# Reading a nanobody interface, side chain by side chain

The target is a virulence factor domain-containing protein from the FCB group, or possibly one domain of it.

Target sequence: MIGMAEQTTYQVLYWREIPAQIRVYANSRPKSYQLPERFQLKIDRIAMEEGLANTDAYLEQWRWTDKATREGEPEKVAQQLIEELSSD

Starting nanobody (VHH): QVQLQESGGGLVQPGGSLRLSCAASGSIDIILAAGWYRQTPGNQRELVATIFSSNKEYYADSLKGRFTISRENAENTVYLQMNSLKPEDTAIYYCKYLVLDEGGDINIYWGQGTQVTVSS

Predicted complex (target, then binder):
């Protein structure tokens, strides 16, 4: 091992502009990290208020970001991303 | 992939109760939403109730508080408790899941349907 910086590939799952989950890829396998519960509560509140109780309409708003990379170990990168997304 | 198993339908007299269940198995990361729909001949499936991953519940207005949706987190199972059943509740009932699978795909899955008949 020769002091090389580890790169972690990740994606963020959004419903509209609200983040819900982060995936990091270790050994090509995804590991999922949930954002704090308040984000999912906000998503569901908005869906209810706008009459999106039909799961088709709700489904259409979920999207993944393109894969990106960041320097660091997978778990550390996931933690950083959660902190950044949680602080606005 | 995900498989759904429905149960609990049948024949019941007006005023009776039934409890439908729908268990999901397979490649599931998280169930984003699940619900029950029903269909009568000649009509499209209509929403009965939805439960979101936050456990927030939605019901179609026509049910007048007679139906309750709930979920069992450890079992990936959703229930529909149907009370004070009326002949107009006669339909095929379908569960529907919105699933984020372990591969990152988000898909809708439907159960095979279970008949509920409210008649003497």
């Amino acid at each position: 091992m020769i002091g090389m910086a580890e790169q972690t590939t990740y994606q963020v799952l959004y419903w509209r502009e609200i983040p819900a989950q982060i995936r990091v890829y270790a050994n090509s396998r995804p590991k999922s990290y949930q954002l704090p519960e308040r984000f999912q509560l906000k998503i569901d509140r908005i869906a209810m208020e706008e009459g999106l109780a039909n799961t088709d309409a709700y489904l259409e708003q979920w999207r993944w970001t393109d894969k990106a990379t960041r320097e660091g170990e997978p778990e550390k990168v996931a933690q950083q991303l959660i902190e950044e997304l949680s602080s606005d | 992939q995900v498989q759904l198993q429905e149960s609990g339908g049948g024949l019941v007299q007006p005023g009776g109760s039934l409890r439908l269940s729908c268990a999901a198995s397979g490649s599931i990361d998280i169930i984003l939403a699940a619900g029950w729909y029903r269909q009568t001949p000649g009509n499209q499936r209509e929403l009965v109730a939805t439960i979101f991953s936050s456990n927030k519940e939605y019901y179609a207005d026509s049910l007048k508080g007679r139906f309750t949706i709930s979920r069992e987190n450890a079992e990936n199972t959703v229930y529909l408790q149907m009370n004070s059943l009326k002949p107009e509740d006669t339909a095929i009932y379908y569960c529907k899941y919105l699933v984020l699978d372990e591969g990152g795909d988000i898909n809708i899955y439907w159960g095979q349907g279970t008949q509920v008949t409210v008649s003497s």

Numbering runs sequentially along each chain and follows no antibody scheme. All structures and effects on binding here are computational judgments, not measurements.

The site combines target helices (Q40 to M48, D56 to L59), the A53 to T55 loop, and strands bearing L13, Q21, R23, S32, Q34 and W62 to W64. The binder's CDR1 reaches the strands, CDR2 lies along the first helix, and framework residues meet the loop. CDR3 spans the second helix and the strands. Each candidate is built from and compared with the current lead, initially the starting nanobody.

## The strands and their neighbours

The first candidate carries Y58P and G104D, and its predicted affinity is much lower. In the current lead, binder Y58 rests on target A53, and the G104 backbone hydrogen-bonds to target W64. No reliable pose emerges for the candidate. Adding proline and removing glycine both restrict a backbone, which is one possible cause.

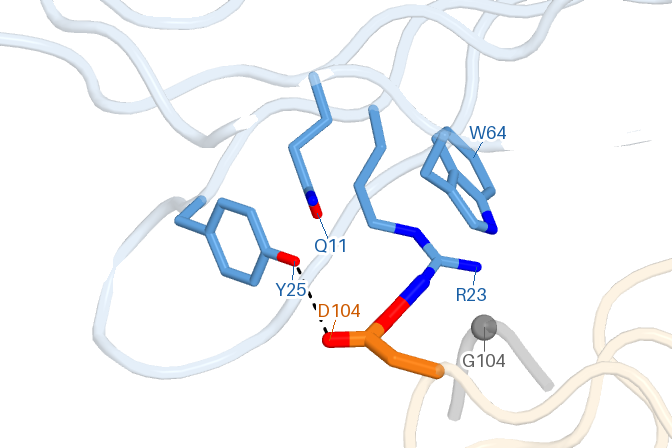
G104D is shown with target Q11, R23, Y25 and W64, the old side chain in gray, the new in orange and the target in blue. Only one of the repeated predictions is pictured each time, with dashes for its possible hydrogen bonds; a bond that most other predictions lack is treated as absent in the text.

With D29N and I106L, the nanobody is predicted to bind worse. Neutral N29 keeps the hydrogen bonds to target Q21 and S32 but loses the salt bridge to R23. Binder I106 touches target L13, L59 and W62, whereas leucine, branched differently, reaches only W62. Either loss could matter.

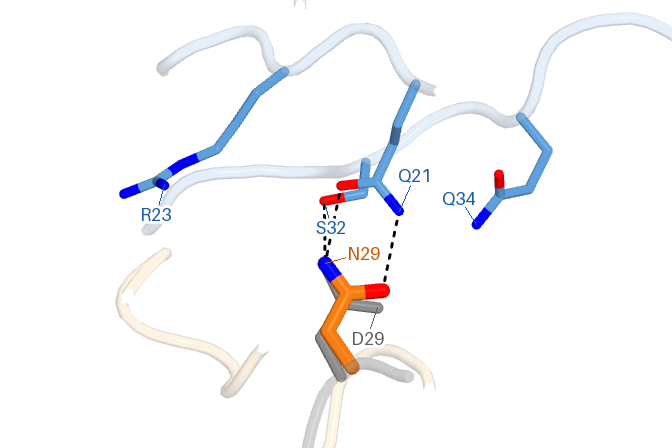
D29N is shown with target Q21, R23, S32 and Q34.

Under D29H, Y58F and G104M, predicted affinity falls sharply. The original residues contact the target's strands and A53, but the new complex is too uncertain to interpret. Both candidates that replace binder G104 so far fare badly, hinting that CDR3 needs glycine's flexibility there.

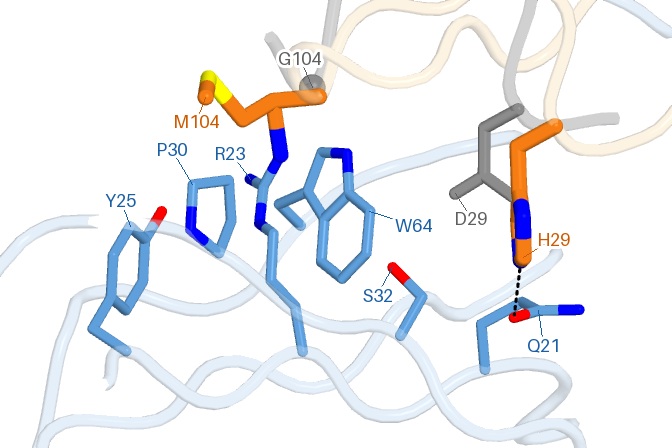
G104M and D29H appear with target Q21, R23, S32 and W64.

Combining S54W, L98G and I106M lowers predicted affinity. Binder S54 hydrogen-bonds to target D44, while the bulky tryptophan instead lies against Q40 and W62, and the pose shifts. G98 gives up leucine's packing on target Y58 and only grazes L59. M106 keeps target L59 but trades L13 and W62 for E60. With so much moving, no single replacement can be blamed.

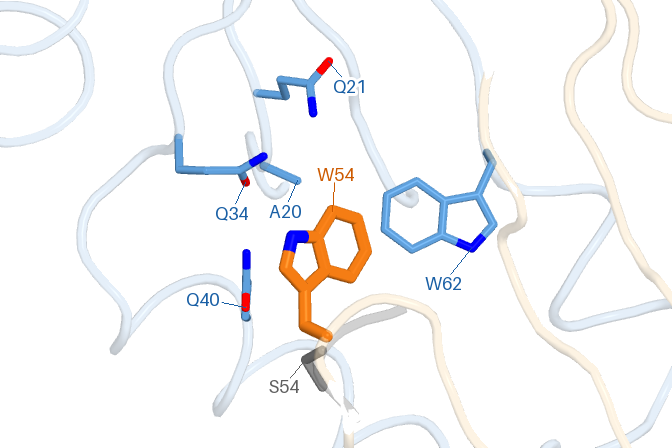
S54W is shown with target Q21, Q34, Q40 and W62, with the old binder laid onto the new pose.

The candidate with D29Y and K96Q is predicted to bind worse. Y29 still contacts target Q21 and S32 but cannot form the R23 salt bridge. Binder K96 hydrogen-bonds to target T55 and pairs with D56, whereas glutamine makes no lasting contact. Losing both charge pairs together may be the cost.

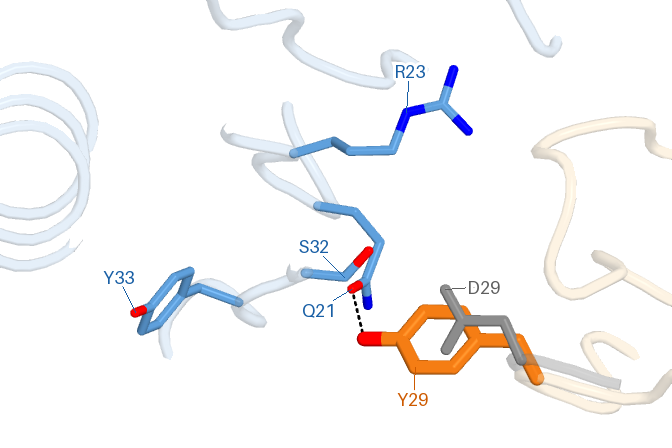
D29Y appears with target Q21, R23, S32 and Y33.

L32R, G104L and I108T give a much lower predicted affinity. R32 keeps leucine's contact with target W62 and adds hydrogen bonds to Q21, Q34 and Q40, but binder D29 loses its links to Q21 and R23. The backbone bond from position 104 moves from target W64 to R23, and T108 keeps target L59 while leaving D56. New hydrogen bonds need not repay the ones displaced.

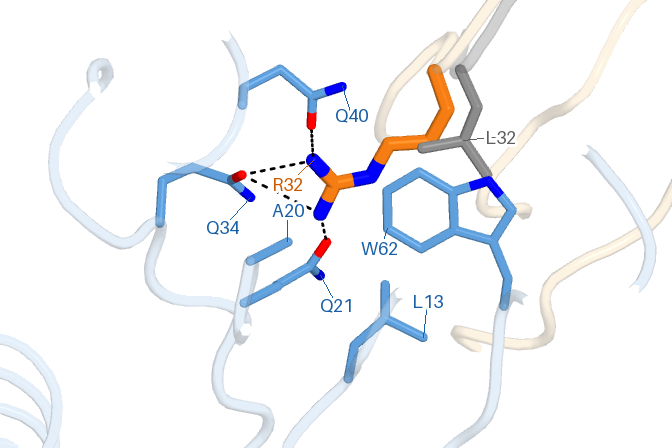
L32R is shown with target Q21, Q34, Q40 and W62.

## CDR2 and the helix around target D44

With S53K and K56I, predicted affinity rises. Binder K56 touches only target M48, whereas I56 lies across L41, D44, R45 and M48. A branched hydrocarbon plausibly suits this surface, where even the charged residues offer nonpolar stems. At position 53, a hydrogen bond to target Q40 gives way to packing on Q40 and a backbone bond to D44. The two replacements share the credit, and this candidate becomes the current lead.

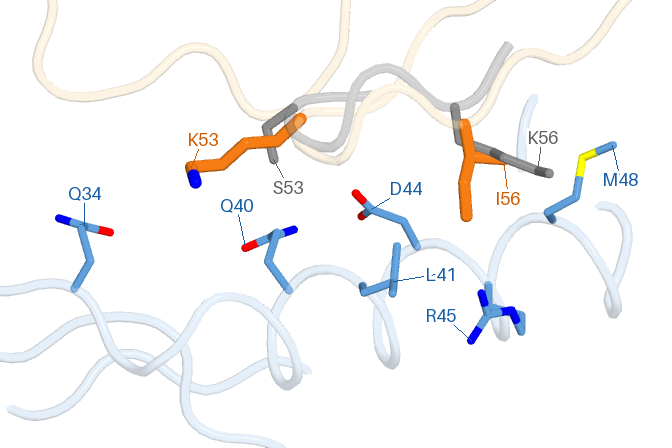
K56I and S53K appear with target Q40, L41, D44, R45 and M48.

Adding S54D, I56F and L100V produces a candidate predicted to bind far worse. In the current lead, S54 and I56 sit on the helix and L100 touches target W64. The new pose is unreliable, so explanations are tentative: aspartate may repel target D44, to which serine hydrogen-bonds, and phenylalanine may crowd the helix.

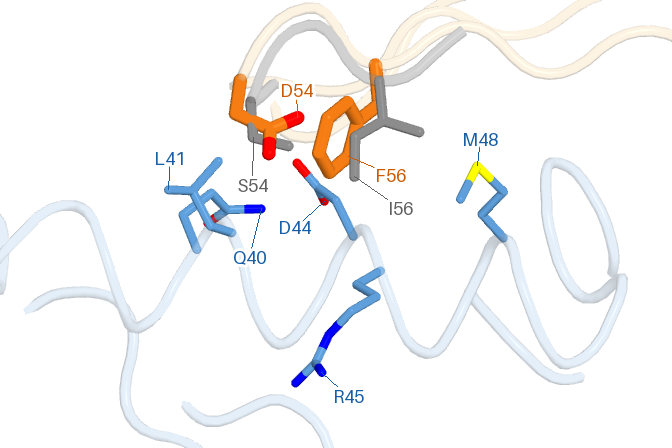
S54D and I56F are shown with target Q40, L41, D44, R45 and M48.

## CDR3 and the surface around target W62

D101L and N107L leave predicted affinity about unchanged. Position 101 bonds to target R23 through its backbone, which leucine can do as well as aspartate. Position 107 has no persistent target contact in either form. The current lead stays.

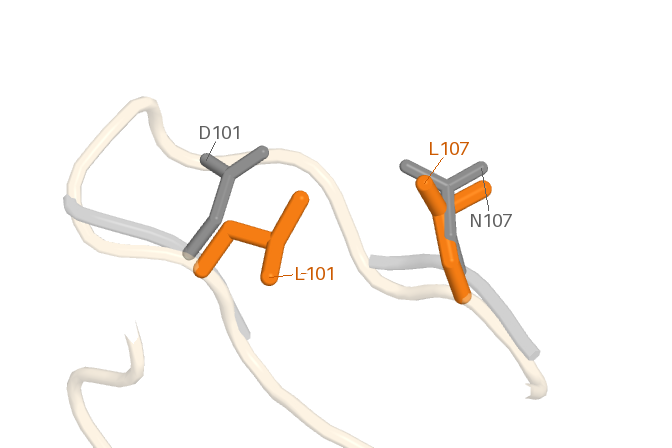
D101L and N107L are shown, with no target residue near enough to draw.

A candidate bearing D29F, Y58V and I106F is predicted to bind about as well as the current lead. F29 exchanges aspartate's polar bonds for packing on target S32. Binder V58 touches target M48 and A53, as tyrosine does. F106 keeps target L13, L59 and W62 and extends to W64. Gains and losses may cancel, and the candidate is not adopted.

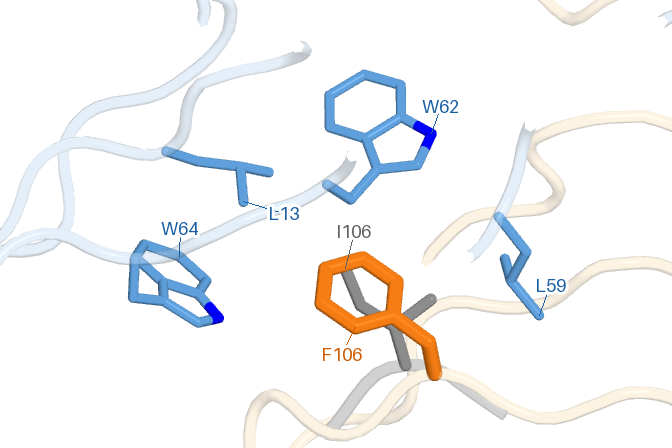
I106F appears with target L13, L59, W62 and W64.

When D29F and I106F come with I108S, predicted affinity is higher. F29 again rests on target S32, and the F106 ring covers L13, L59, W62, R63 and W64, a largely hydrophobic patch. Where I108 touches target L59, the serine hydroxyl hydrogen-bonds to D56. That bond may explain the advantage over the previous candidate, although the two also differ at binder position 58. All three replacements join K53 and I56 in the current lead.

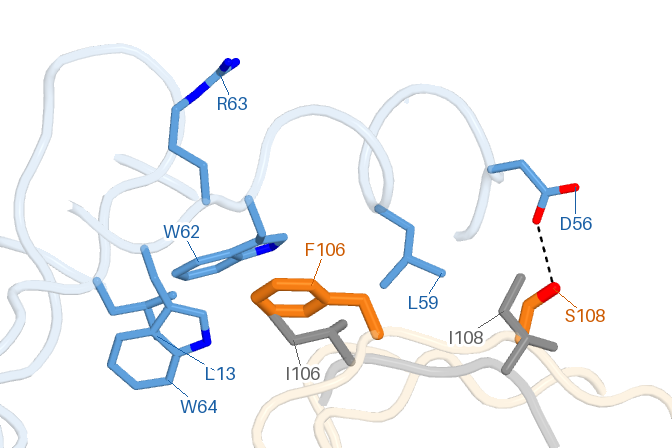
I106F and I108S are shown with target L13, D56, L59, W62, R63 and W64.

## The A53 loop and its surroundings

Predicted affinity holds roughly steady with Y58V and V99L. Valine preserves binder Y58's contacts with target M48 and A53, and either residue at 99 only brushes target L59. Neither replacement is kept. Valine's apparent neutrality indirectly supports a contribution from I108S in the preceding candidate.

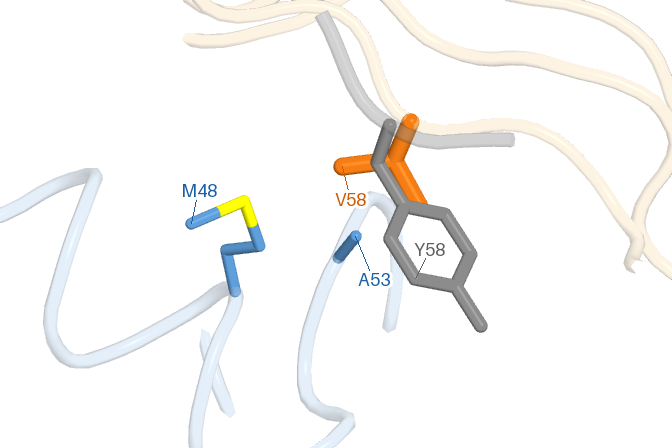
Binder Y58V appears with target M48 and A53.

With F29R, F52Y and G103A, predicted affinity falls steeply. R29 hydrogen-bonds to target S32 but brings positive charge close to R23, making repulsion a plausible cause. Y52 keeps phenylalanine's packing on target D44, A47, M48, A53 and Y58, and adds a bond to the A53 backbone. A103 loses glycine's faint contact with target R23, and binder S108 no longer bonds to D56.

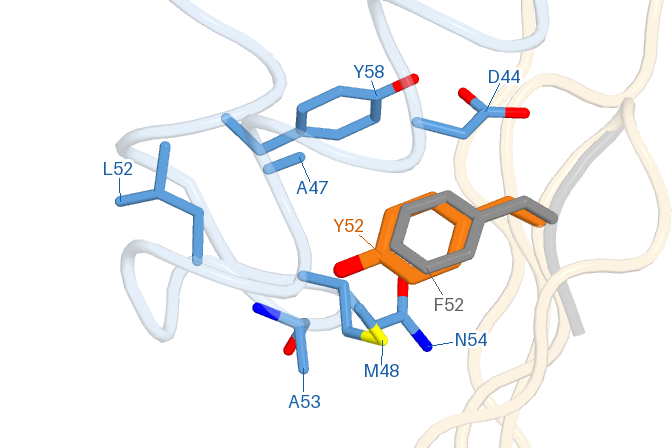
F52Y is shown with target D44, A47, M48, A53 and Y58.

The T50W, K53Y and V99W candidate is predicted to bind much worse. Binder T50 touches target A53 and N54, while tryptophan keeps only A53. Y53 rests on target Q40 as lysine does, and W99 loses the light touch on L59. Binder L47 and Y58 also leave target A53, so added bulk may disturb the fit around the loop.

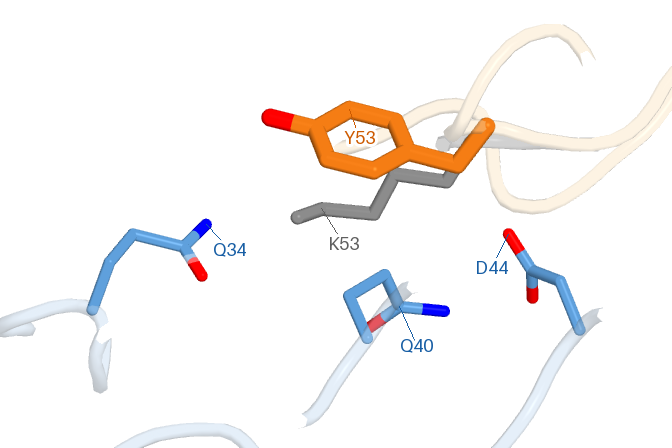
K53Y appears with target Q34, Q40 and D44.

For Y58N, F106L and S108T, predicted affinity is far lower. Binder N58 keeps target M48 but loses A53. L106 retreats from the broad hydrophobic patch to W62 alone, as leucine does in the earlier candidate. Despite its hydroxyl, T108 loses the bond to target D56 and merely skims L59. All three losses could contribute.

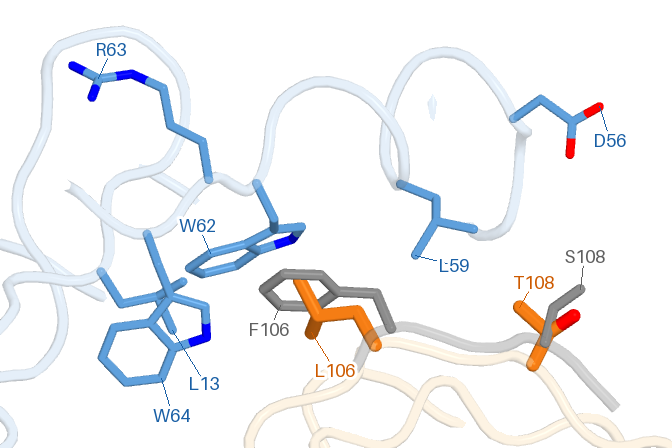
F106L and S108T are shown with target L13, D56, L59, W62, R63 and W64.

A33N, G103D and S108R make little difference to predicted affinity. N33 turns a glancing contact with target N54 into hydrogen bonds, and the D103 backbone bonds to R23. R108 replaces serine's hydrogen bond to target D56 with a salt bridge, but binder K96 loses its own bridge there, so D56 may simply be changing partners. The current lead is retained.

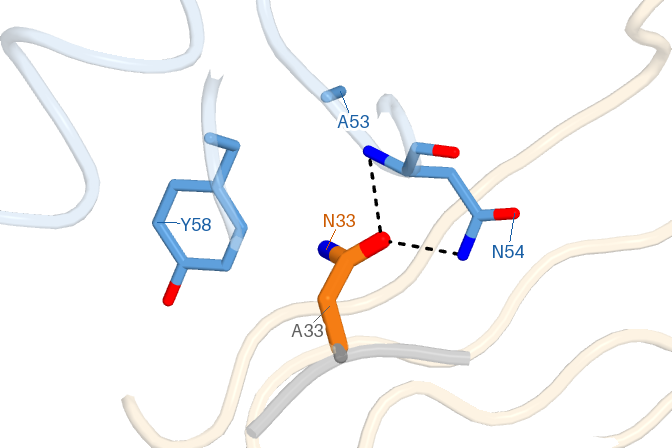
A33N appears with target A53, N54 and Y58.

## The whole interface

The best design carries D29F, S53K, K56I, I106F and I108S. It is predicted to bind better than the starting nanobody, and its interface is modelled with confidence.

Final sequence: QVQLQESGGGLVQPGGSLRLSCAASGSIFIILAAGWYRQTPGNQRELVATIFKSNIEYYADSLKGRFTISRENAENTVYLQMNSLKPEDTAIYYCKYLVLDEGGDFNSYWGQGTQVTVSS

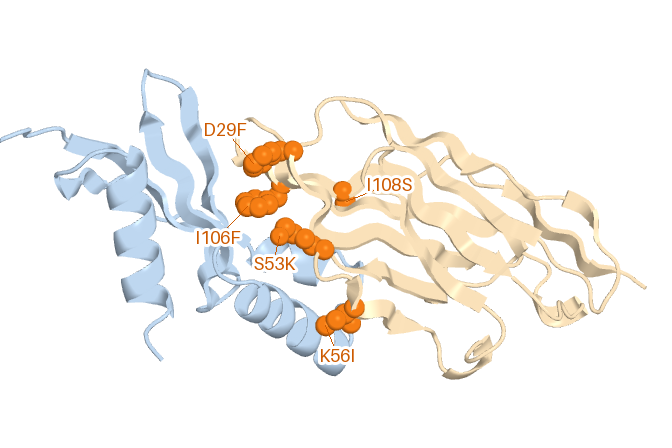
The final complex shows the target in pale blue and the binder in pale orange, with side chains that differ from the start as orange spheres.

The predictions favor two hydrophobic contact areas supported by polar bonds, though every replacement comes in company and single-position preferences remain inferences. On the helix around target D44, they favor binder F52, a branched aliphatic residue at 56, and a small, neutral hydrogen-bonding residue at 54. On the surface around target L59 and W62, they favor phenylalanine at binder 106, backed by L32, L98 and L100. Target D56 suits binder K96 together with serine or arginine at 108. Near target A53, compact T50 and either tyrosine or valine at binder 58 fit well.

The predictions argue against replacing binder G104, putting bulk at 50 or 54, or placing like charges together, as with R29 near target R23 and perhaps D54 near target D44. Leucine or methionine at binder 106, threonine at 108, and loss of K96 or L98 also appear only in candidates with lower predicted affinity. Overall, the predictions favor wider hydrophobic coverage that keeps target D44 and D56 supplied with polar partners.